Scientist: The target is a tetratricopeptide repeat protein from Pseudomonadota: DNADIYNSRCWLRATTGTDLKGALEDCNNSLKLKPDEANTLDSRGLVNTKLGLYDKAVADYSAALKLKETAGALYGRGLAKRLGGDKEGGDIDIARAVKIDANVGKDYSSYGL

The starting binder is a nanobody, numbered sequentially along its chain: EVQLVESGGGQVETGGSLRLSCQASGSLSSLKFVAWFRQRPGKEREFVATIFIKSSITTYGSSVKGRFTISRDNAKSTVYLQMNSLKPEDTAVYYCYAFYSRRNSWGQGTQVTVSS

Predicted structure:
């Protein structure tokens, strides 16, 4: 369906860094169709992190975590917090993420972070 | 984890054509989409084309639209990039990319060289 296509393209653009404004539009369109999708909120968090919009990234990851606790969203929120100036809060999120999935840092390195 | 192997690269004259192949280690049906990216000399990797496996919807980068066509053969677990009307600026290493279950895979790349 259209929401899945938008989220998938958002993720493609976010992880490769090839069109972050387009990625943001894709994630927004996906969320208009399915507002409470943890995967899409996670994806938009990554887009906002790469755009330097750290407060927005933290909000997106927090909304995703409210729906479903995942290592990916915790790690992403942790990075966004650190980049936005909250090193201690970020480290707490990162430590929790690694406890859930020891490989999550490698995943994020593959995304260019 | 899905393995991707690109082939079909080579040298071709301006105006010529090449067809790239990307063979996946498992069924294409397990993937959400497959894409081609390229890295031109001294440039960052850039998007070329995507095919969404379930819907068969395709999208293209503006510099290749109308000249390149992405397609697939499910029986061979292979995605193709037909490149027509090639220009010297299409010279690059072309990479296959797949997205599945929040993970991604990259191939090792295949060189395309377009001579003047």
């Amino acid at each position: 369906d259209n929401a899945d296509i938008y989220n998938s393209r958002c993720w493609l653009r976010a992880t490769t860094g090839t069109d972050l404004k387009g990625a943001l539009e894709d994630c927004n369109n996906s969320l208009k169709l399915k507002p409470d999708e943890a995967n899409t909120l996670d994806s938009r968090g990554l887009v906002n992190t790469k755009l330097g919009l750290y407060d927005k990234a933290v909000a997106d990851y927090s909304a995703a975590l409210k729906l479903k606790e995942t290592a990916g969203a915790l790690y992403g929120r942790g990075l966004a917090k650190r980049l936005g100036g909250d090193k201690e809060g970020g480290d707490i999120d990162i430590a929790r993420a690694v406890k859930i999935d020891a490989n999550v840092g490698k995943d994020y390195s593959s995304y260019g972070l | 984890e899905v393995q991707l192997v690109e082939s079909g690269g080579g040298q071709v004259e301006t105006g010529g054509s090449l067809r790239l192949s990307c063979q996946a280690s498992g069924s294409l049906s397990s993937l959400k989409f497959v894409a081609w990216f390229r890295q031109r000399p001294g440039k960052e990797r850039e998007f070329v084309a995507t095919i969404f496996i379930k819907s068969s919807i395709t999208t293209y980068g503006s510099s290749v639209k109308g000249r390149f066509t992405i397609s697939r053969d499910n029986a061979k677990s292979t995605v193709y990039l037909q490149m027509n009307s090639l220009k010297p600026e299409d010279t690059a290493v072309y990479y296959c990319y797949a997205f599945y279950s929040r993970r991604n895979s990259w191939g090792q790349g295949t060189q395309v060289t377009v001579s003047s």

All structures and binding effects here are computed rather than measured.

Does Phe33Tyr, in the binder's CDR1, strengthen binding?

Colleague: No, predicted binding gets weaker. Phe33 rests against the target's Ser8 and Leu12, whereas the tyrosine candidate has no reliable pose. The added hydroxyl may crowd that helical surface.

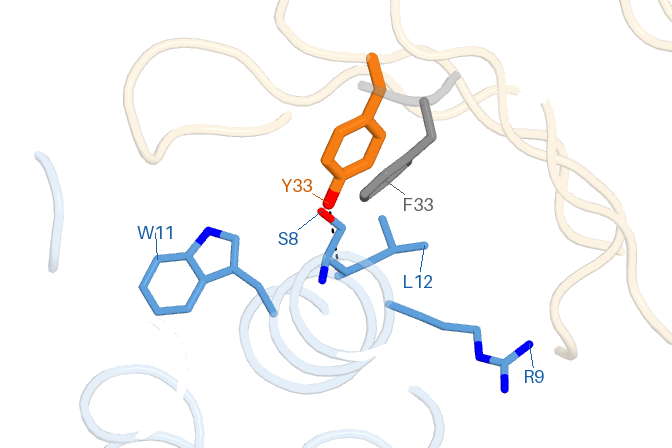
Phe33Tyr near target Ser8 and Leu12, with the old side chain gray, the new one orange and target residues blue. These views use one predicted model apiece and draw its polar contacts as dashes; the discussion ignores those that don't recur across predictions.

Scientist: Do Phe99Tyr and Asn104Ser, both in CDR3, improve binding?

Colleague: No, they make predicted binding worse. Phe99 lies against the target's Trp11, and Asn104 grazes its Thr15, Ser110 and Tyr111. The candidate cannot be placed with confidence, and either mutation could be responsible.

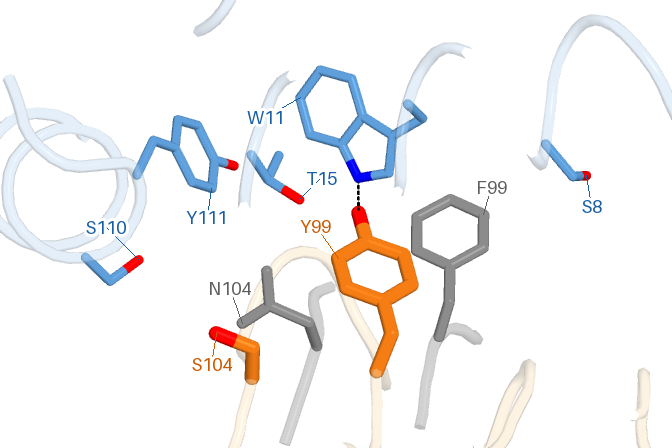
Phe99Tyr and Asn104Ser with target Trp11, Thr15, Ser110 and Tyr111.

Scientist: Does Ser55Met, in CDR2, make this a better binder?

Colleague: No, it's predicted to be about the same. Serine makes no lasting contact, and the longer methionine only brushes the target's Asp1 and Ile5, probably burying too little surface to matter.

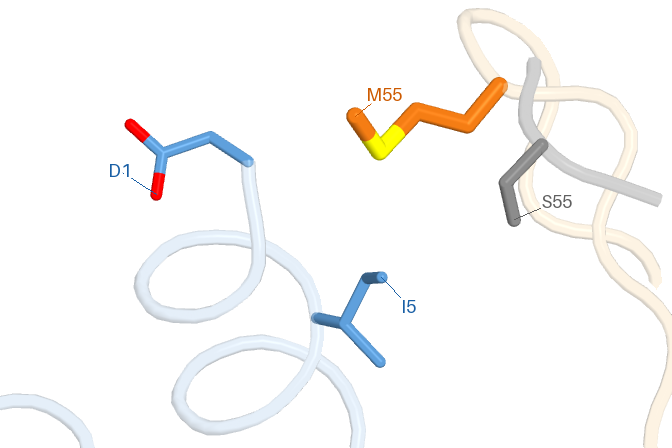
Ser55Met with target Asp1 and Ile5.

Scientist: Does Ile57Leu, also in CDR2, cost us anything?

Colleague: No cost; predicted binding holds. Both side chains meet the target's Ile5, and these hydrophobic isomers seem interchangeable there. With no gain, the starting design remains the template we build on.

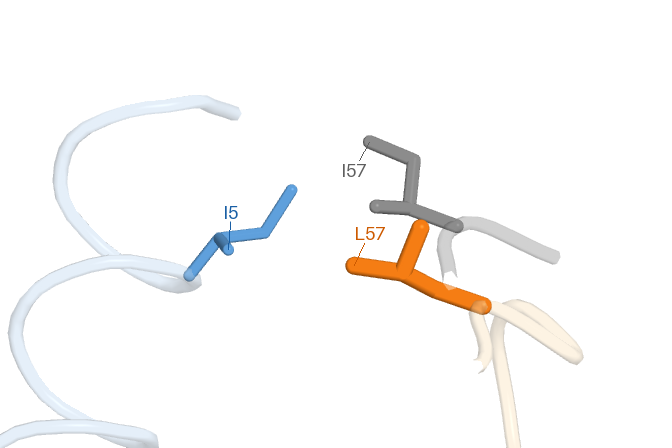
Ile57Leu beside target Ile5.

Scientist: Does Asn104Ile on its own strengthen binding?

Colleague: Yes, it strengthens predicted binding. Where asparagine only skims the surface, isoleucine settles against the target's Thr15 and Tyr111. A branched hydrocarbon probably suits that methyl group and aromatic ring better than a polar amide does. Ile104 joins the template.

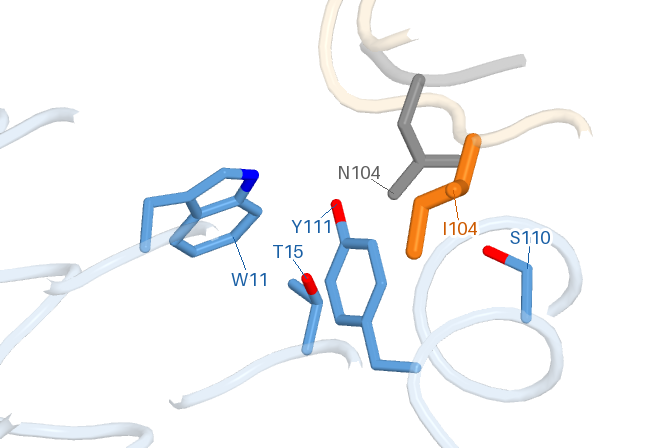
Asn104Ile among target Trp11, Thr15, Ser110 and Tyr111.

Scientist: Do Phe33Glu and, in CDR3, Arg103Lys improve binding?

Colleague: Yes, the predicted gain is large. Glu33 has only a light hold on the target's Ser8 and Leu12, which phenylalanine covered. Lys103 keeps arginine's salt bridge to the target's Asp107 and also lies against that residue.

Elsewhere, the binder's Lys32 gains a hydrogen bond to target Ser8, while its Arg102 gains packing against target Trp11 and a hydrogen bond to Ser43. The binder's Phe47 and Ile57 let go of target Leu12 and Ile5, respectively. This suggests that the binder reseats itself, though neither mutation can be credited alone. Both enter the template.

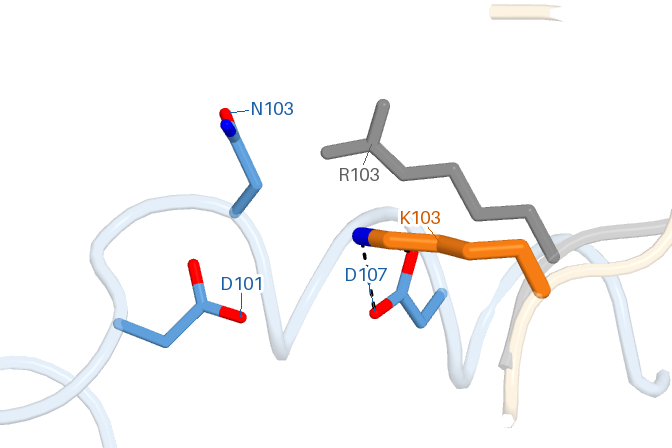
Arg103Lys with target Asp101, Asn103 and Asp107.

Scientist: Does Tyr97Phe, in CDR3, make this a better binder?

Colleague: Yes, the predictions say it does. The ring stays against the target's Leu12 and Thr16, but the hydrogen bond to its Thr15 goes, as does a salt bridge from binder Glu1 to target Lys106. Those losses don't explain a gain. Perhaps the hydroxyl costs more to strip of water than its bond repays. The template takes Phe97.

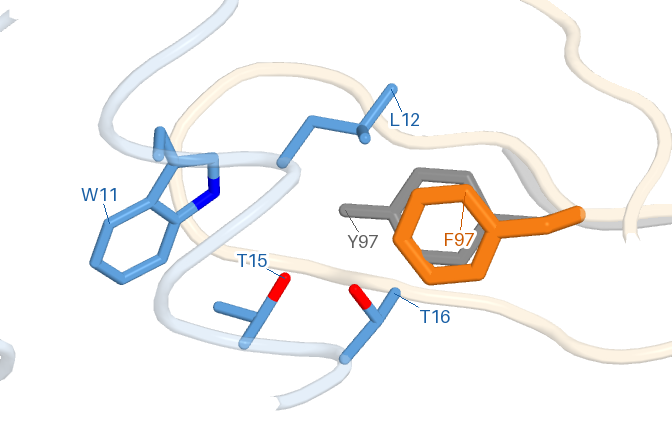
Tyr97Phe with target Trp11, Leu12, Thr15 and Thr16.

Scientist: Does Arg102Lys, in the same loop, cost us anything?

Colleague: Yes, a great deal of predicted binding is lost. Arg102 lies against the target's Trp11, forms a salt bridge with its Asp42 and makes a backbone hydrogen bond with its Tyr111. Lysine yields no dependable pose. Charge alone seems insufficient, perhaps because lysine lacks arginine's flat guanidinium group, which can donate several hydrogen bonds at once.

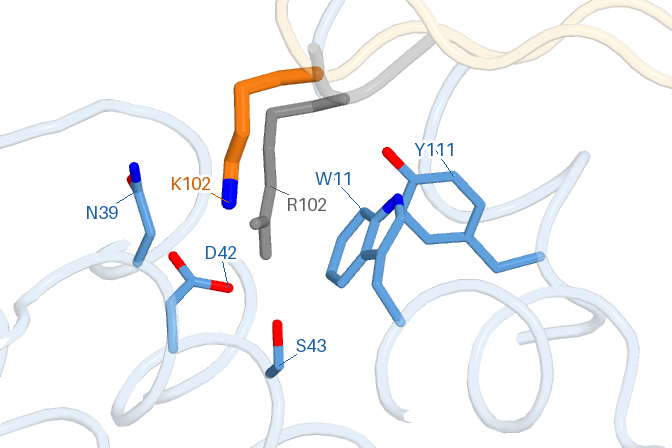
Arg102Lys with target Trp11, Asn39, Asp42, Ser43 and Tyr111.

Scientist: Does Phe97Leu strengthen binding?

Colleague: No, predicted binding gets much weaker. Leucine scarcely reaches the target's Leu12 and Thr16, where the ring fits closely. The binder's Ile104 also comes away from target Thr15 and Ser110, and its Lys32 loses a salt bridge to target Asp4. With tyrosine and phenylalanine both outperforming leucine, the site seems to need a ring's reach and breadth.

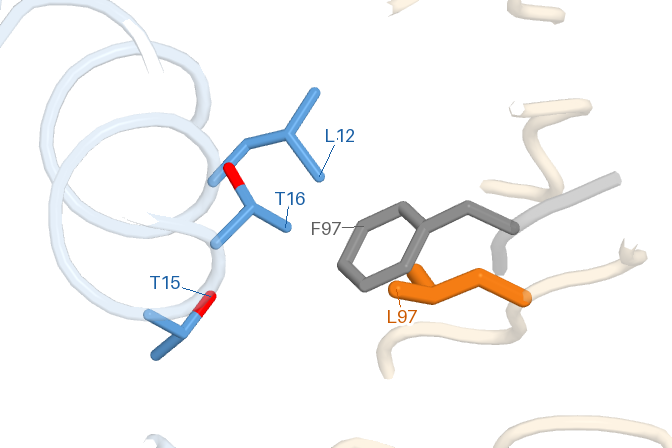
Phe97Leu with target Leu12, Thr15 and Thr16.

Scientist: Does Arg102Phe improve binding?

Colleague: No, it makes predicted binding far worse, and no convincing pose emerges. A phenyl ring could in principle lie against the target's Trp11, but it cannot replace the salt bridge to Asp42. A flat shape without the charge appears insufficient too.

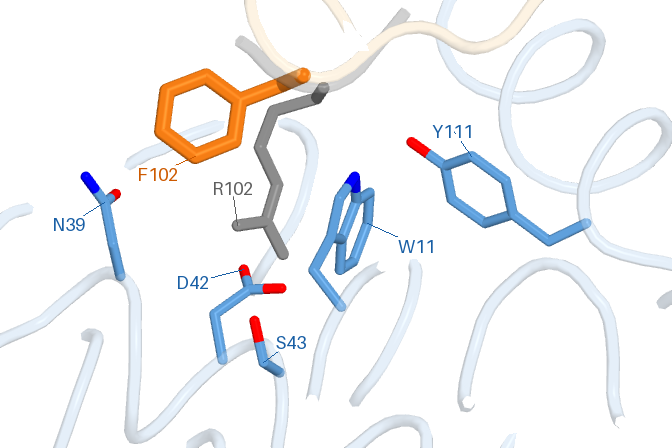
Arg102Phe laid onto the template's pose, with target Trp11, Asp42 and Tyr111.

Scientist: Do Glu33Phe and, in CDR2, Phe52Leu make this a better binder?

Colleague: No, a much worse one in the predictions. Phe33 covers the target's Ser8, Trp11 and Leu12, more than glutamate does. Position 52 shifts from the target's Ile5 and Ser8 to its Asp4 and Ile5. The binder's Phe47 gains contact with target Arg9, and both it and binder Thr50 meet target Leu12.

However, the binder's Lys32 loses its salt bridge to target Asp4, its Phe99 leaves target Ser8, and its Arg102 leaves target Trp11. The new packing may displace more valuable contacts, but the two mutations' effects can't be separated.

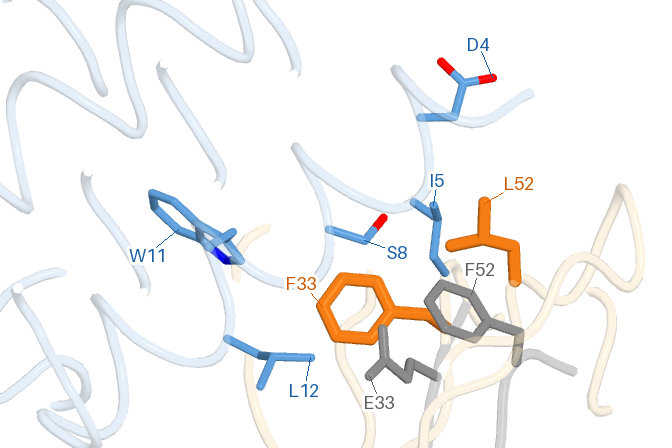
Glu33Phe and Phe52Leu with target Asp4, Ile5, Ser8, Trp11 and Leu12.

Scientist: Does Thr50Ile, in CDR2, cost us anything?

Colleague: Yes, the predicted loss is large. Isoleucine presses against the target's Leu12, which threonine only grazes, and the binder's Glu33 and Ile57 gain contact with target Ser8 and Ile5, respectively. Yet the salt bridge from binder Lys32 to target Asp4 disappears, binder Phe99 leaves target Ser8, and binder Lys103 no longer lies snugly against target Asp107. Extra bulk here may tilt the binder, so that a better local contact spoils the overall fit.

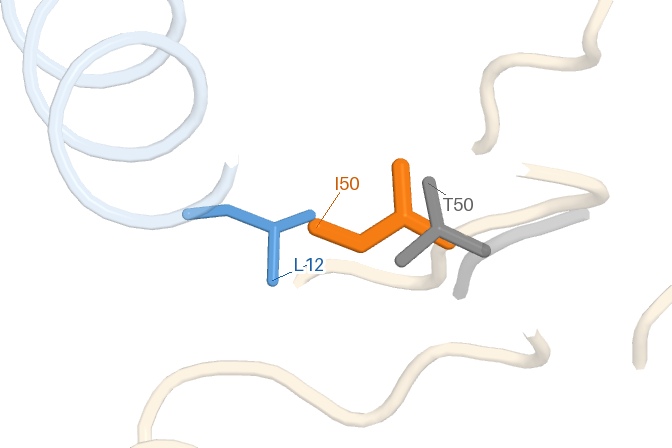
Thr50Ile beside target Leu12.

Scientist: Does Lys32Arg, in CDR1, strengthen binding?

Colleague: No, binding is predicted to weaken. Both residues hydrogen-bond to the target's Ser8, but arginine trades lysine's salt bridge with target Asp4 for a hydrogen bond to that residue's backbone. Lysine's compact tip seems better placed to meet the carboxylate.

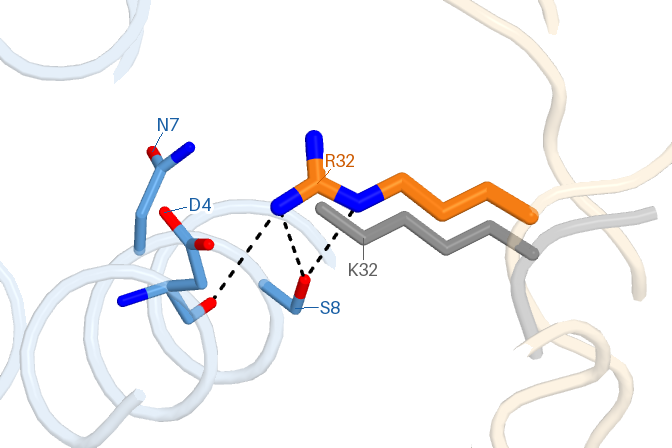
Lys32Arg with target Asp4, Asn7 and Ser8.

Scientist: Do Phe52Ala and Ile104Gly improve binding?

Colleague: No, they make predicted binding much worse, leaving the pose uncertain. Phe52 covers the target's Ile5 and Ser8, and Ile104 its Thr15, Ser110 and Tyr111. Trimming both presumably removes hydrophobic support from two separate patches, and glycine may also loosen the loop. Each mutation's share is unknown.

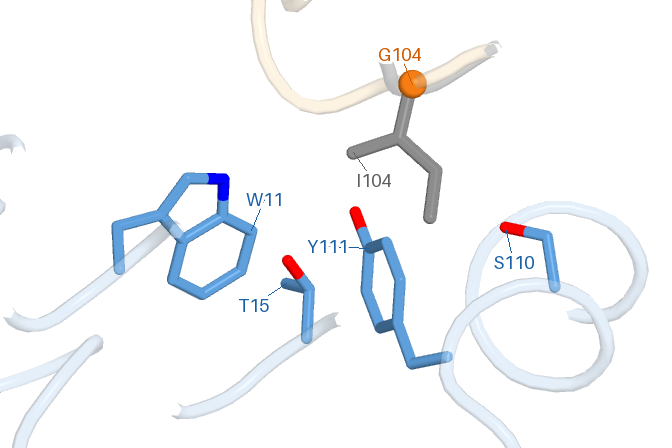
Ile104Gly with target Trp11, Thr15, Ser110 and Tyr111.

Scientist: Does Glu33Leu make this a better binder?

Colleague: Yes, it's predicted to. Leucine nestles against the target's Ser8 and Leu12, which glutamate hardly engages, and the binder's Phe52 gains contact with target Arg9. Leucine probably supplies hydrophobic packing without an aromatic ring's bulk, and avoids putting a charge beside target Leu12. It goes into the template.

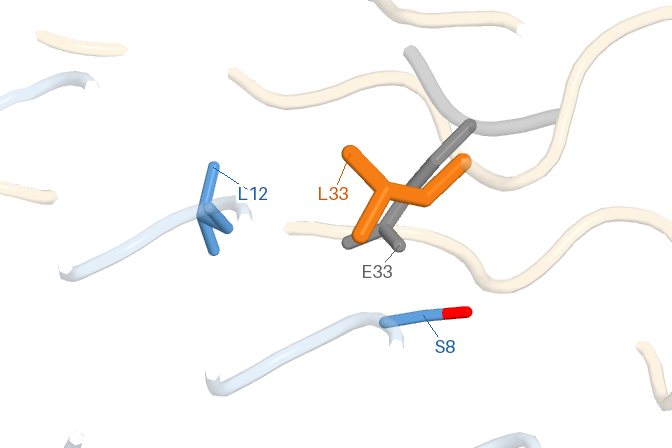
Glu33Leu with target Ser8 and Leu12.

Scientist: Does Arg102Gln cost us anything?

Colleague: Yes, predicted binding falls sharply, with no trustworthy pose. In this template, Arg102 contacts the target's Trp11, Asp42 and Tyr111, and also hydrogen-bonds to its Ser43 and the backbone of its Asn39. Glutamine can donate hydrogen bonds but is shorter and neutral. Together with lysine and phenylalanine, this suggests that the site needs arginine's combination of reach, charge and shape.

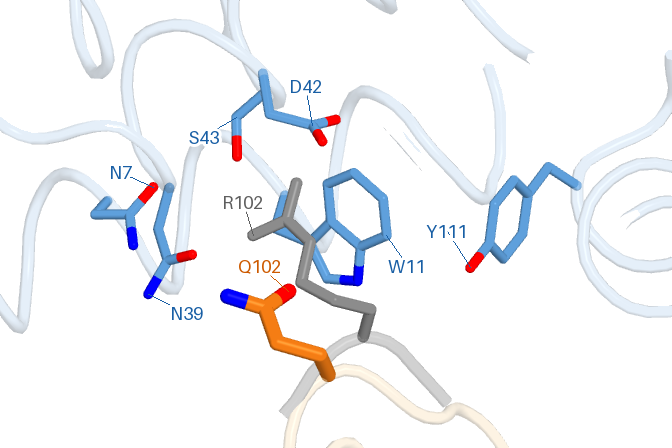
Arg102Gln with target Trp11, Asn39, Asp42, Ser43 and Tyr111.

Scientist: Which design comes out best overall?

Colleague: The template carrying Phe33Leu, Tyr97Phe, Arg103Lys and Asn104Ile relative to the start. It has a confidently modelled interface and far better predicted binding.

Its sequence is: EVQLVESGGGQVETGGSLRLSCQASGSLSSLKLVAWFRQRPGKEREFVATIFIKSSITTYGSSVKGRFTISRDNAKSTVYLQMNSLKPEDTAVYYCFAFYSRKISWGQGTQVTVSS

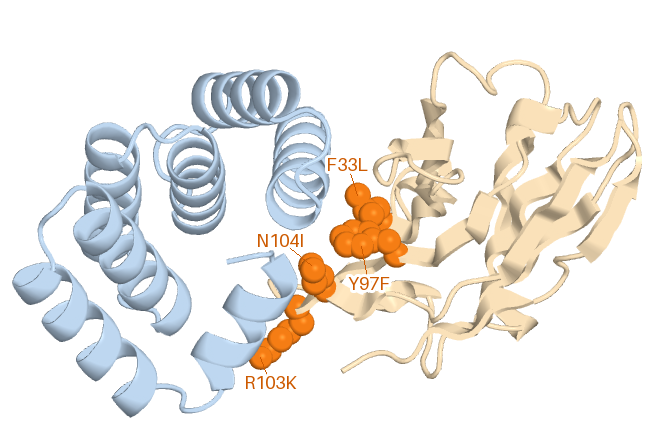
The whole final complex, with the target pale blue, the binder pale orange and the side chains that differ from the start as orange spheres.

Scientist: So what does this target want from a binder?

Colleague: The predictions favor a close hydrophobic fit over the target's helical surface from Ile5 to Thr16, especially around Leu12. On the binder, that means leucine at 33 and a phenyl ring at 97, supported by Phe37, Phe52, Phe99 and Trp106, though these four are not tested singly. A hydrophobic side chain, isoleucine, is also favored at 104, against target Thr15, Ser110 and Tyr111.

Around that core, the predictions favor positive charges on the binder matched to the target's aspartates: Lys32 to Asp4, Arg102 to Asp42 and Lys103 to Asp107. Arginine and lysine are not interchangeable at 32 or 102, while the support for lysine at 103 comes only from a paired change. The swaps tried at binder positions 55 and 57 make little difference.

The predictions argue against replacing the binder's Arg102, putting tyrosine at 33, shrinking 97 to leucine, enlarging Thr50 to isoleucine, or trimming 52 and 104 together. They favor new packing that leaves the surrounding salt bridges to those aspartates intact.